The target was a helix-turn-helix transcriptional regulator from Chryseobacterium, possibly a single domain of it.

Target sequence: MKNAGYIIKKMREDKNISQEELAHELNISQGKLSKIENGRLKPSLYFLVAVFNFFSLTISDLAEFLQNFQI

Starting antibody Fv, numbered sequentially along each chain: VH: EVQLLESGPGLVKPSQTLSLTCTVSGGSVSSSLVLWSWIRQHPGKGLEWIGYIFLETITNYNPSLKSRVAMSVDTSKNQFSLTLSSVTAADTAVYYCARAHIELLDEIIWGQGTLVTVSS VL: DIQMTQSPSSLSASVGDRVTIACRASQSIDHDLNWYQQKPGKAPKLLIYAASNLASGVPSRFSGSGSGTDFTLTISSVRPEDFATYFCQQYDNDFPTFGQGTKVDIK

Co-folded model of the target and the binder:
């Protein structure tokens, strides 16, 4: 639960979606997604909103995620 | 239509705390899909992002200002606010509040701006 | 920090000229770039979002292009009302940064 990128990776893998496919759907490079998932790049709020929308998660789910990520 | 208006003192003495309020009309400060933001513009030059508050409690501040900045929301007055402590002449700027939609990237609303001068 | 560098810092153009303004990011920001127009005494106005998308109500003579680190704002045929300062701004991370601005004088 300490690594936001790991959680994003698990959401993607649980749906059997490749990094290439998710990056395409989010209109970002696969390299950026890979860096986020392995903790080399901090995800932005705009990126997290796009991810949560793609996985049909709510604003309440995002708020809970951000609380775990921030403190 | 949502409109934003900054209010606060135009002149602040060095070492004091600058306090600004943004009044929201035509919409609610409690909206869940927006970033309530502060940006400043230094004389003759550039824009500097100060930070935002999201969902009334989640804050993100410019690292260079983080130790001196606080933001809050007052839902009863439909306002959000900025404080900046220990000001110097370098904090002289036009201060804008803004409303940025987190999903609709072309939906951004700026206040008219208010000049704050830090001088003895 | 992602540093945004604009060029030129100023230019003069005649009505009808094609104007281009460059913006360079210190690292890749994919397409996470806005262009703003600011007239004296006014707040900035969004022209282009996501590098190339025209904001609502913005004339089609404005266009944006680029990705990664190099971006361009183009005014295909400058009009008198386009006298303003133009800023690029990245939002690739939670710490947006702005270019220093390009002042366009109509001559």
């Amino acid at each position: 639960m300490k690594n936001a990128g790991y959680i994003i990776k698990k959401m993607r893998e649980d749906k059997n979606i490749s990094q290439e496919e998710l990056a395409h759907e989010l209109n970002i490079s696969q390299g950026k997604l890979s860096k986020i998932e392995n903790g080399r790049l901090k995800p932005s709020l705009y990126f997290l909103v796009a991810v949560f929308n793609f996985f049909s998660l709510t604003i309440s789910d995002l708020a809970e995620f951000l609380q775990n990520f921030q403190i | 239509e949502v409109q934003l208006l900054e209010s606060g003192p135009g002149l602040v003495k060095p070492s004091q705390t600058l306090s600004l309020t943004c009044t929201v009309s035509g919409g609610s400060v409690s909206s869940s899909l927006v970033l309530w933001s502060w940006i400043r513009q230094h004389p003759g030059k550039g824009l500097e992002w100060i930070g935002y508050i999201f969902l009334e409690t989640i804050t993100n501040y410019n690292p260079s200002l983080k130790s001196r900045v606080a933001m809050s929301v007052d839902t009863s007055k439909n306002q959000f606010s900025l404080t900046l402590s220990s000001v110097t002449a370098a904090d002289t700027a036009v201060y804008y509040c803004a409303r940025a939609h987190i999903e609709l990237l072309d939906e951004i609303i700026w206040g008219q701006g208010t000049l704050v001068t830090v001088s003895s | 920090d992602i540093q945004m560098t604009q060029s030129p810092s100023s230019l003069s153009a005649s009505v009808g000229d094609r104007v281009t303004i460059a913006c360079r990011a210190s690292q890749s920001i994919d397409h996470d770039l806005n262009w703003y127009q600011q007239k004296p005494g006014k707040a900035p106005k969004l022209l282009i979002y996501a590098a190339s998308n025209l904001a609502s109500g913005v004339p089609s003579r404005f266009s944006g292009s680029g990705s990664g680190t190099d971006f361009t704002l183009t005014i295909s045929s400058v009009r008198p009302e386009d006298f303003a300062t133009y800023f690029c701004q990245q939002y690739d991370n939670d710490f947006p940064t702005f270019g220093q601005g390009t002042k366009v004088d109509i001559k």

All structures and effects on binding described here were computed by a predictive model, and none was measured.

The first candidate carried light P96L, in CDR-L3, and its predicted interface was more stable than that of the starting design. Neither proline nor leucine made steady contact with the target. Elsewhere, heavy Leu33 settled against target Val49 and Ile59, and heavy Ile102 reached target Tyr46, while heavy Leu35 left target Leu45. The benefit was presumably indirect, perhaps because removing the rigid proline let the loops reseat. This candidate became the reference.

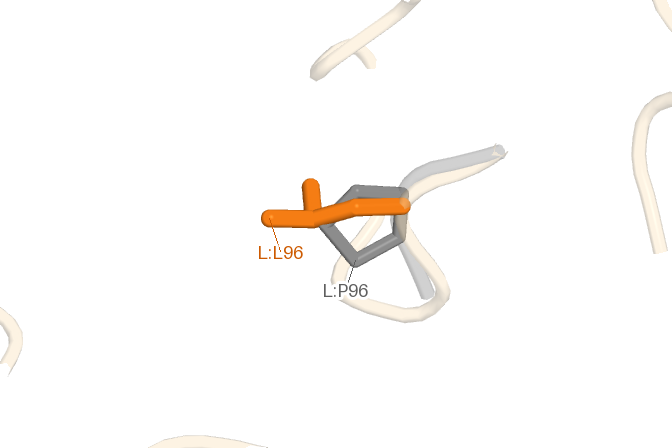
Light P96L, with the old side chain in gray and the new in orange; target residues, blue in the close-ups, are too distant to appear here. The close-ups each come from a single predicted structure, whose polar contacts are dashed; the text counts only contacts that most of the models share.

The heavy F54V variant, in CDR-H2, was expected to bind on par with the reference. Phenylalanine had spanned target Leu45, Leu62 and Leu66, whereas the smaller valine reached only Leu45. Heavy Ser32 replaced heavy Leu55 against target Ile59, and light Asp30 formed a salt bridge with target Lys32, which may have offset the lost packing. The change was not kept.

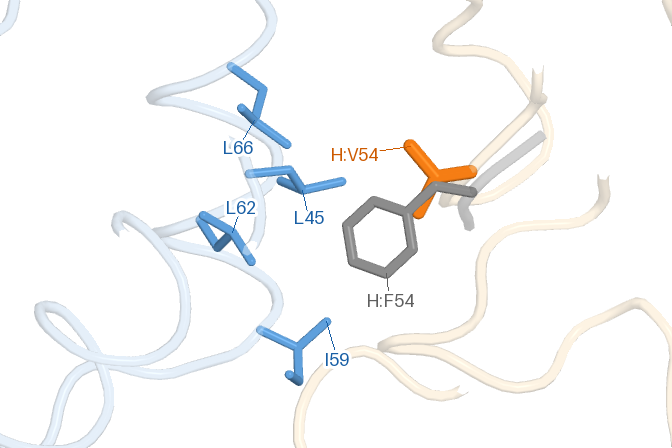
Heavy F54V with target Leu45, Ile59, Leu62 and Leu66.

Light D92H, in CDR-L3, counted as a downgrade to predicted binding. Aspartate had formed a salt bridge with target Lys32; histidine merely rested against that lysine and target Leu41. The heavy-chain contacts gained with light P96L also disappeared, though others formed. A mostly neutral ring was probably a poor substitute for a negative charge here, and light Asp92 stayed.

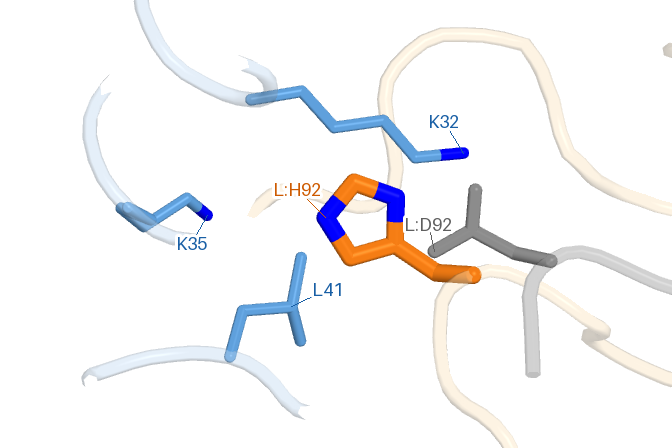
Light D92H with target Lys32, Lys35 and Leu41.

Light D32Y, in CDR-L1, was probably a neutral change for modelled binding. This aspartate had also paired with target Lys32, and tyrosine traded that salt bridge for packing against target Ile28. Nearby light Asp30 took over the pairing, which may explain why the loss was tolerated. The reference was retained.

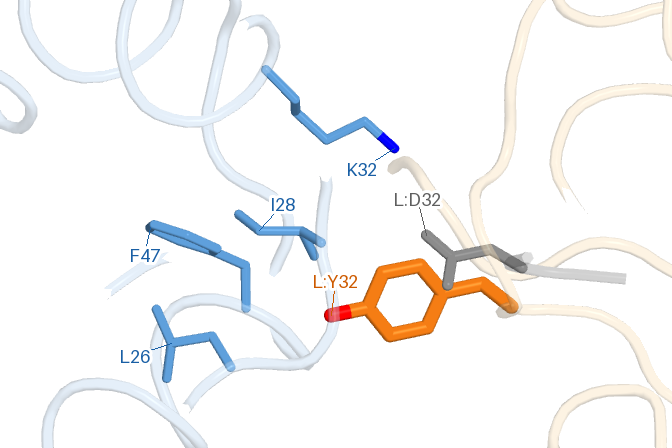
Light D32Y with target Leu26, Ile28, Lys32 and Phe47.

Predicted affinity after light D32H stood level with that of the reference. Histidine gave up the same salt bridge and only grazed target Ile28, and light Asp30 again engaged target Lys32. The loop apparently had a spare acid able to serve the lysine. This change was also set aside.

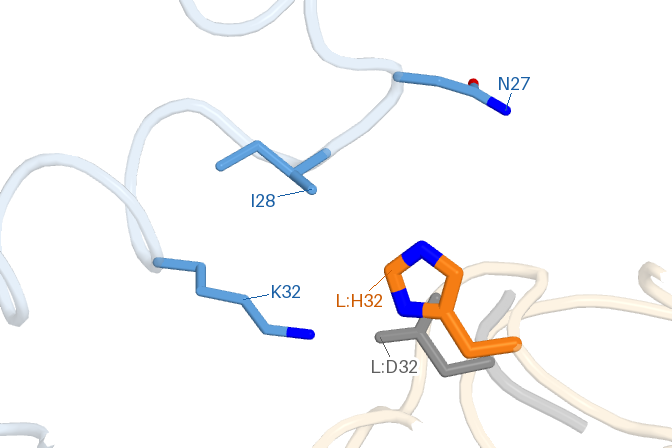
Light D32H with target Asn27, Ile28 and Lys32.

After light D94E, in CDR-L3, the modelled interface was about as stable as before. Aspartate had lain against target Ser44 and hydrogen-bonded to the backbone of target Leu45. The longer glutamate lost both contacts and leaned on target Lys42 instead. That particular hydrogen bond therefore seemed dispensable, at least while an acid remained, but the change was not adopted.

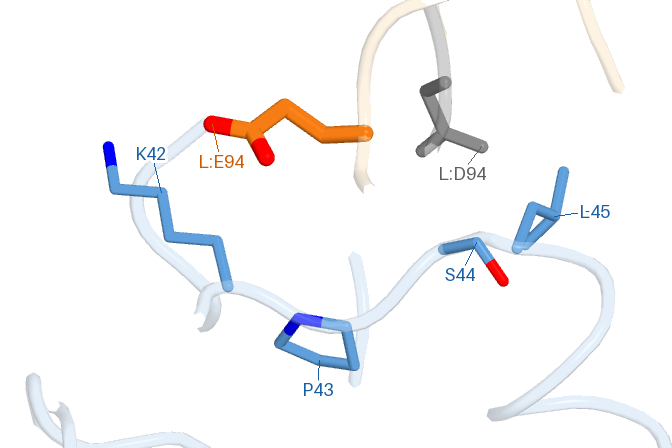
Light D94E with target Lys42, Pro43, Ser44 and Leu45.

The heavy E103H variant, in CDR-H3, was predicted to bind more weakly than the reference. Glutamate had packed against target Val49 and hydrogen-bonded to target Asn53, while histidine only brushed them. Glutamate's flexible stem and polar tip likely suited this boundary between hydrophobic and polar surface better than a ring did, and it stayed in place.

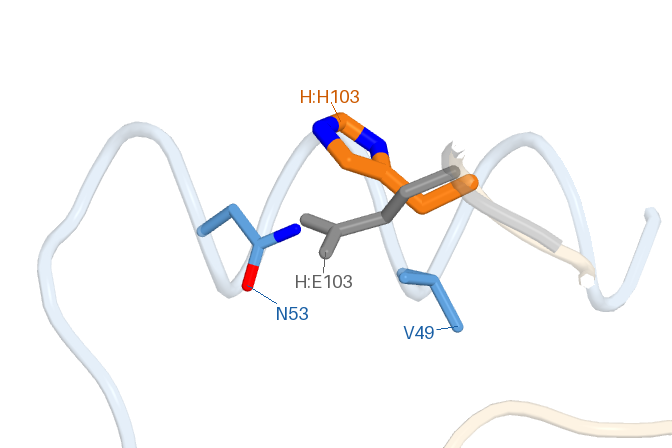
Heavy E103H with target Val49 and Asn53.

Heavy F54M amounted to a downgrade in computed binding and was dropped. Like valine, methionine kept target Leu45 but lost Leu62 and Leu66, and heavy Ser32 again met target Ile59. This time light Asp30 formed no new salt bridge. That difference may have mattered, but the contacts did not clearly explain why methionine fared worse than valine.

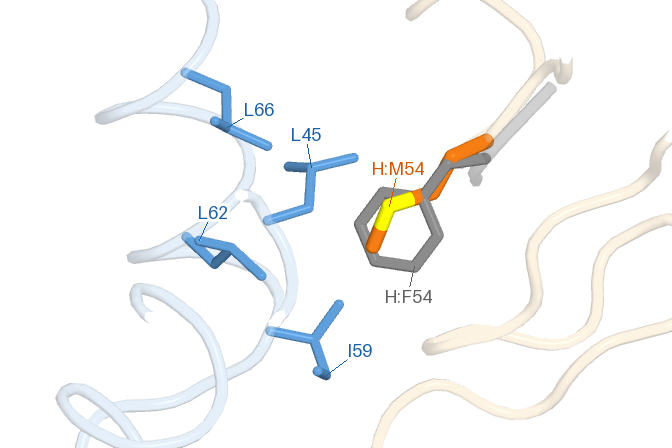
Heavy F54M with target Leu45, Ile59, Leu62 and Leu66.

Light F95Y, in CDR-L3, was most likely neutral for predicted binding. Phenylalanine had no lasting contact with the target, and tyrosine came only just within reach of target Lys42. The added hydroxyl seemed to have little to work with, and the reference stood.

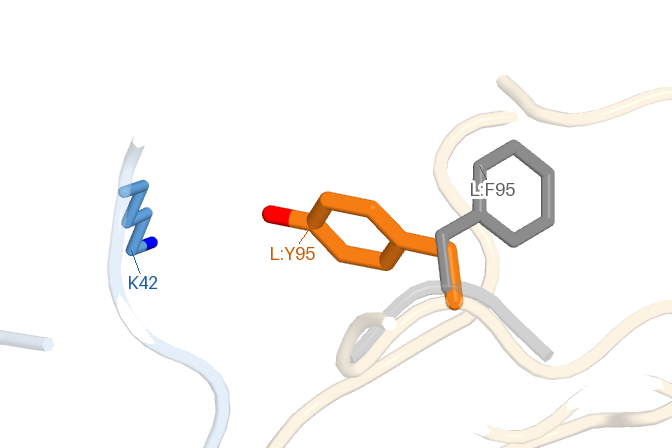
Light F95Y with target Lys42.

Expected affinity after light D94L fell below that of the reference. Leucine packed against target Leu45 and Ile71, giving up the aspartate's contact with target Ser44 and its backbone hydrogen bond. Light Asp30 paired with target Lys32, while heavy Leu33 slipped off target Val49. Since glutamate had lost the same contacts without penalty, the likelier problem was the removal of a polar, negatively charged group. Aspartate was kept.

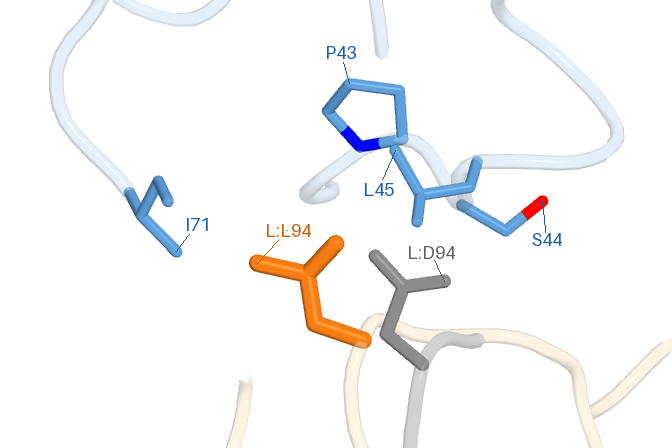
Light D94L with target Pro43, Ser44, Leu45 and Ile71.

With heavy I102P, in CDR-H3, the predicted interface was less stable. Proline touched target Tyr46 and Val49 just as isoleucine had, and heavy Ser32 gained target Ile59, so the contacts did not account for the decline. Proline may have constrained the loop or filled the space less well. It was not carried forward.

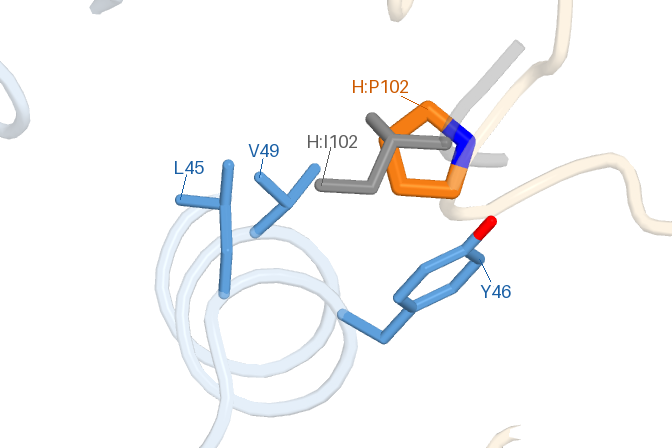
Heavy I102P with target Leu45, Tyr46 and Val49.

The light D32E variant was expected to bind about as well as the reference. Glutamate preserved the salt bridge to target Lys32, suggesting that the flexible lysine could accommodate either length of acid. Heavy Ser32 also touched target Ile59, with no evident benefit, and the reference was unchanged.

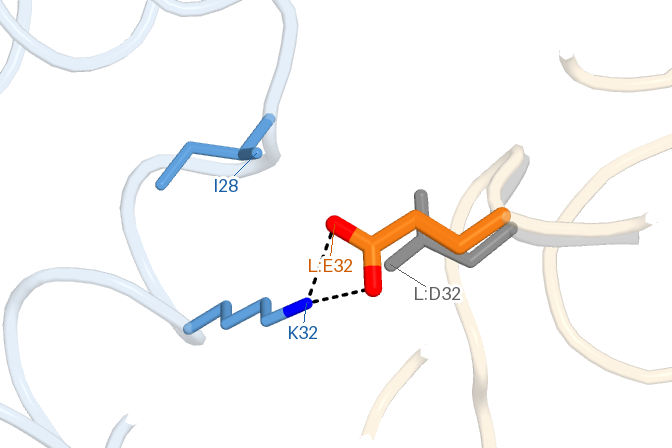
Light D32E with target Ile28 and Lys32.

Light D92R was a large downgrade to predicted binding and was discarded. The model could no longer place the antibody on the target with confidence, so no new contacts could be read. Arginine put a positive charge where aspartate had paired with target Lys32, making repulsion a plausible cause. This fitted the milder setback with histidine, which removed the charge without fully reversing it.

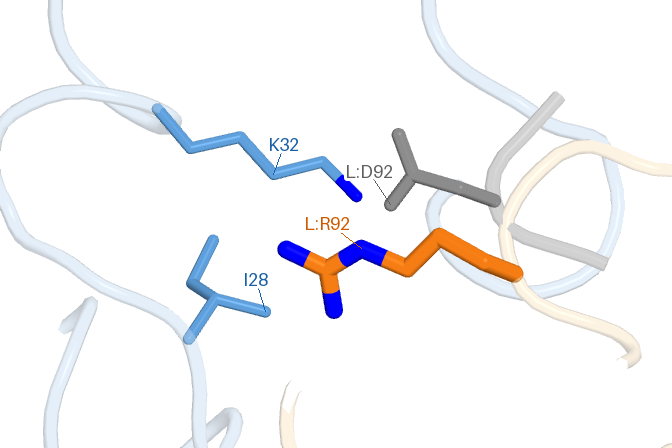
Light D92R with target Ile28 and Lys32.

Heavy L33Y, in CDR-H1, gave what was probably a better binder in the model. Leucine had touched target Val49 and Ile59, while tyrosine kept only Ile59. Heavy Leu35 regained target Leu45 and light Asp30 paired with target Lys32, but heavy Leu55, Ile102 and Glu103 each lost a packing contact. The larger ring may have fitted the surface better, although the contacts alone did not explain the gain. This candidate, which retained light P96L, became the reference.

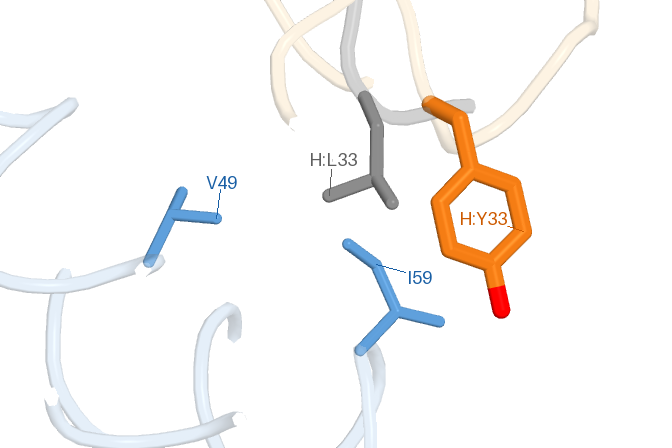
Heavy L33Y with target Val49 and Ile59.

Predicted affinity after heavy I102L stood above that of the new reference. Isoleucine had by then touched only target Val49, whereas leucine reached Leu45, Tyr46 and Val49. Heavy Tyr33 added packing on target Val49 and a hydrogen bond to the backbone of target Ile59, and heavy Leu55 returned to that isoleucine. Heavy Leu35 lost target Leu45, and the light Asp30 salt bridge disappeared. Leucine branches farther from the backbone than isoleucine and lacks proline's ring, which plausibly let it lie across more of the target helix. The change was kept.

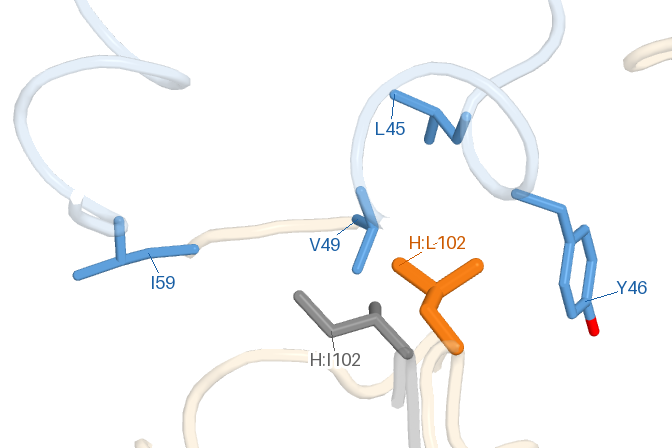
Heavy I102L with target Leu45, Tyr46, Val49 and Ile59.

The best design overall combined light P96L with heavy L33Y/I102L. Its predicted binding was far better than that of the starting design, and its interface was modelled with moderate confidence.

Final design: VH: EVQLLESGPGLVKPSQTLSLTCTVSGGSVSSSYVLWSWIRQHPGKGLEWIGYIFLETITNYNPSLKSRVAMSVDTSKNQFSLTLSSVTAADTAVYYCARAHLELLDEIIWGQGTLVTVSS VL: DIQMTQSPSSLSASVGDRVTIACRASQSIDHDLNWYQQKPGKAPKLLIYAASNLASGVPSRFSGSGSGTDFTLTISSVRPEDFATYFCQQYDNDFLTFGQGTKVDIK

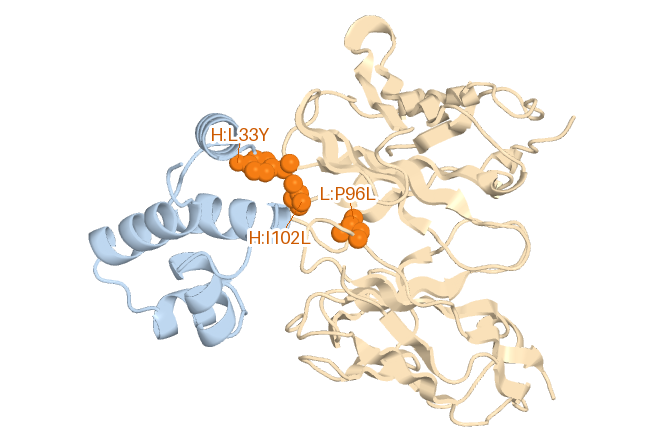
The final complex, with the target in pale blue, the antibody in pale orange and the changed side chains as orange spheres.

Taken together, the predictions favored hydrophobic cover for the target's helical patch of Leu45, Tyr46, Val49, Ile59, Leu62, Ala63 and Leu66. Leucine at heavy 102, tyrosine at heavy 33 and phenylalanine at heavy 54 supplied much of it, supported by heavy Tyr52, Leu55, Ile58 and Leu105. Around that patch they favored acids: glutamate at heavy 103 for target Asn53, aspartate or glutamate at light 94 near target Ser44, and especially aspartate at light 92 for target Lys32. Light 32 was more forgiving, apparently because light Asp30 could stand in, and leucine was preferred to proline at light 96 despite making no steady contact. The predictions argued against proline at heavy 102, methionine at heavy 54, histidine at heavy 103 or light 92, leucine at light 94 and, most strongly, arginine at light 92 facing the target's lysine.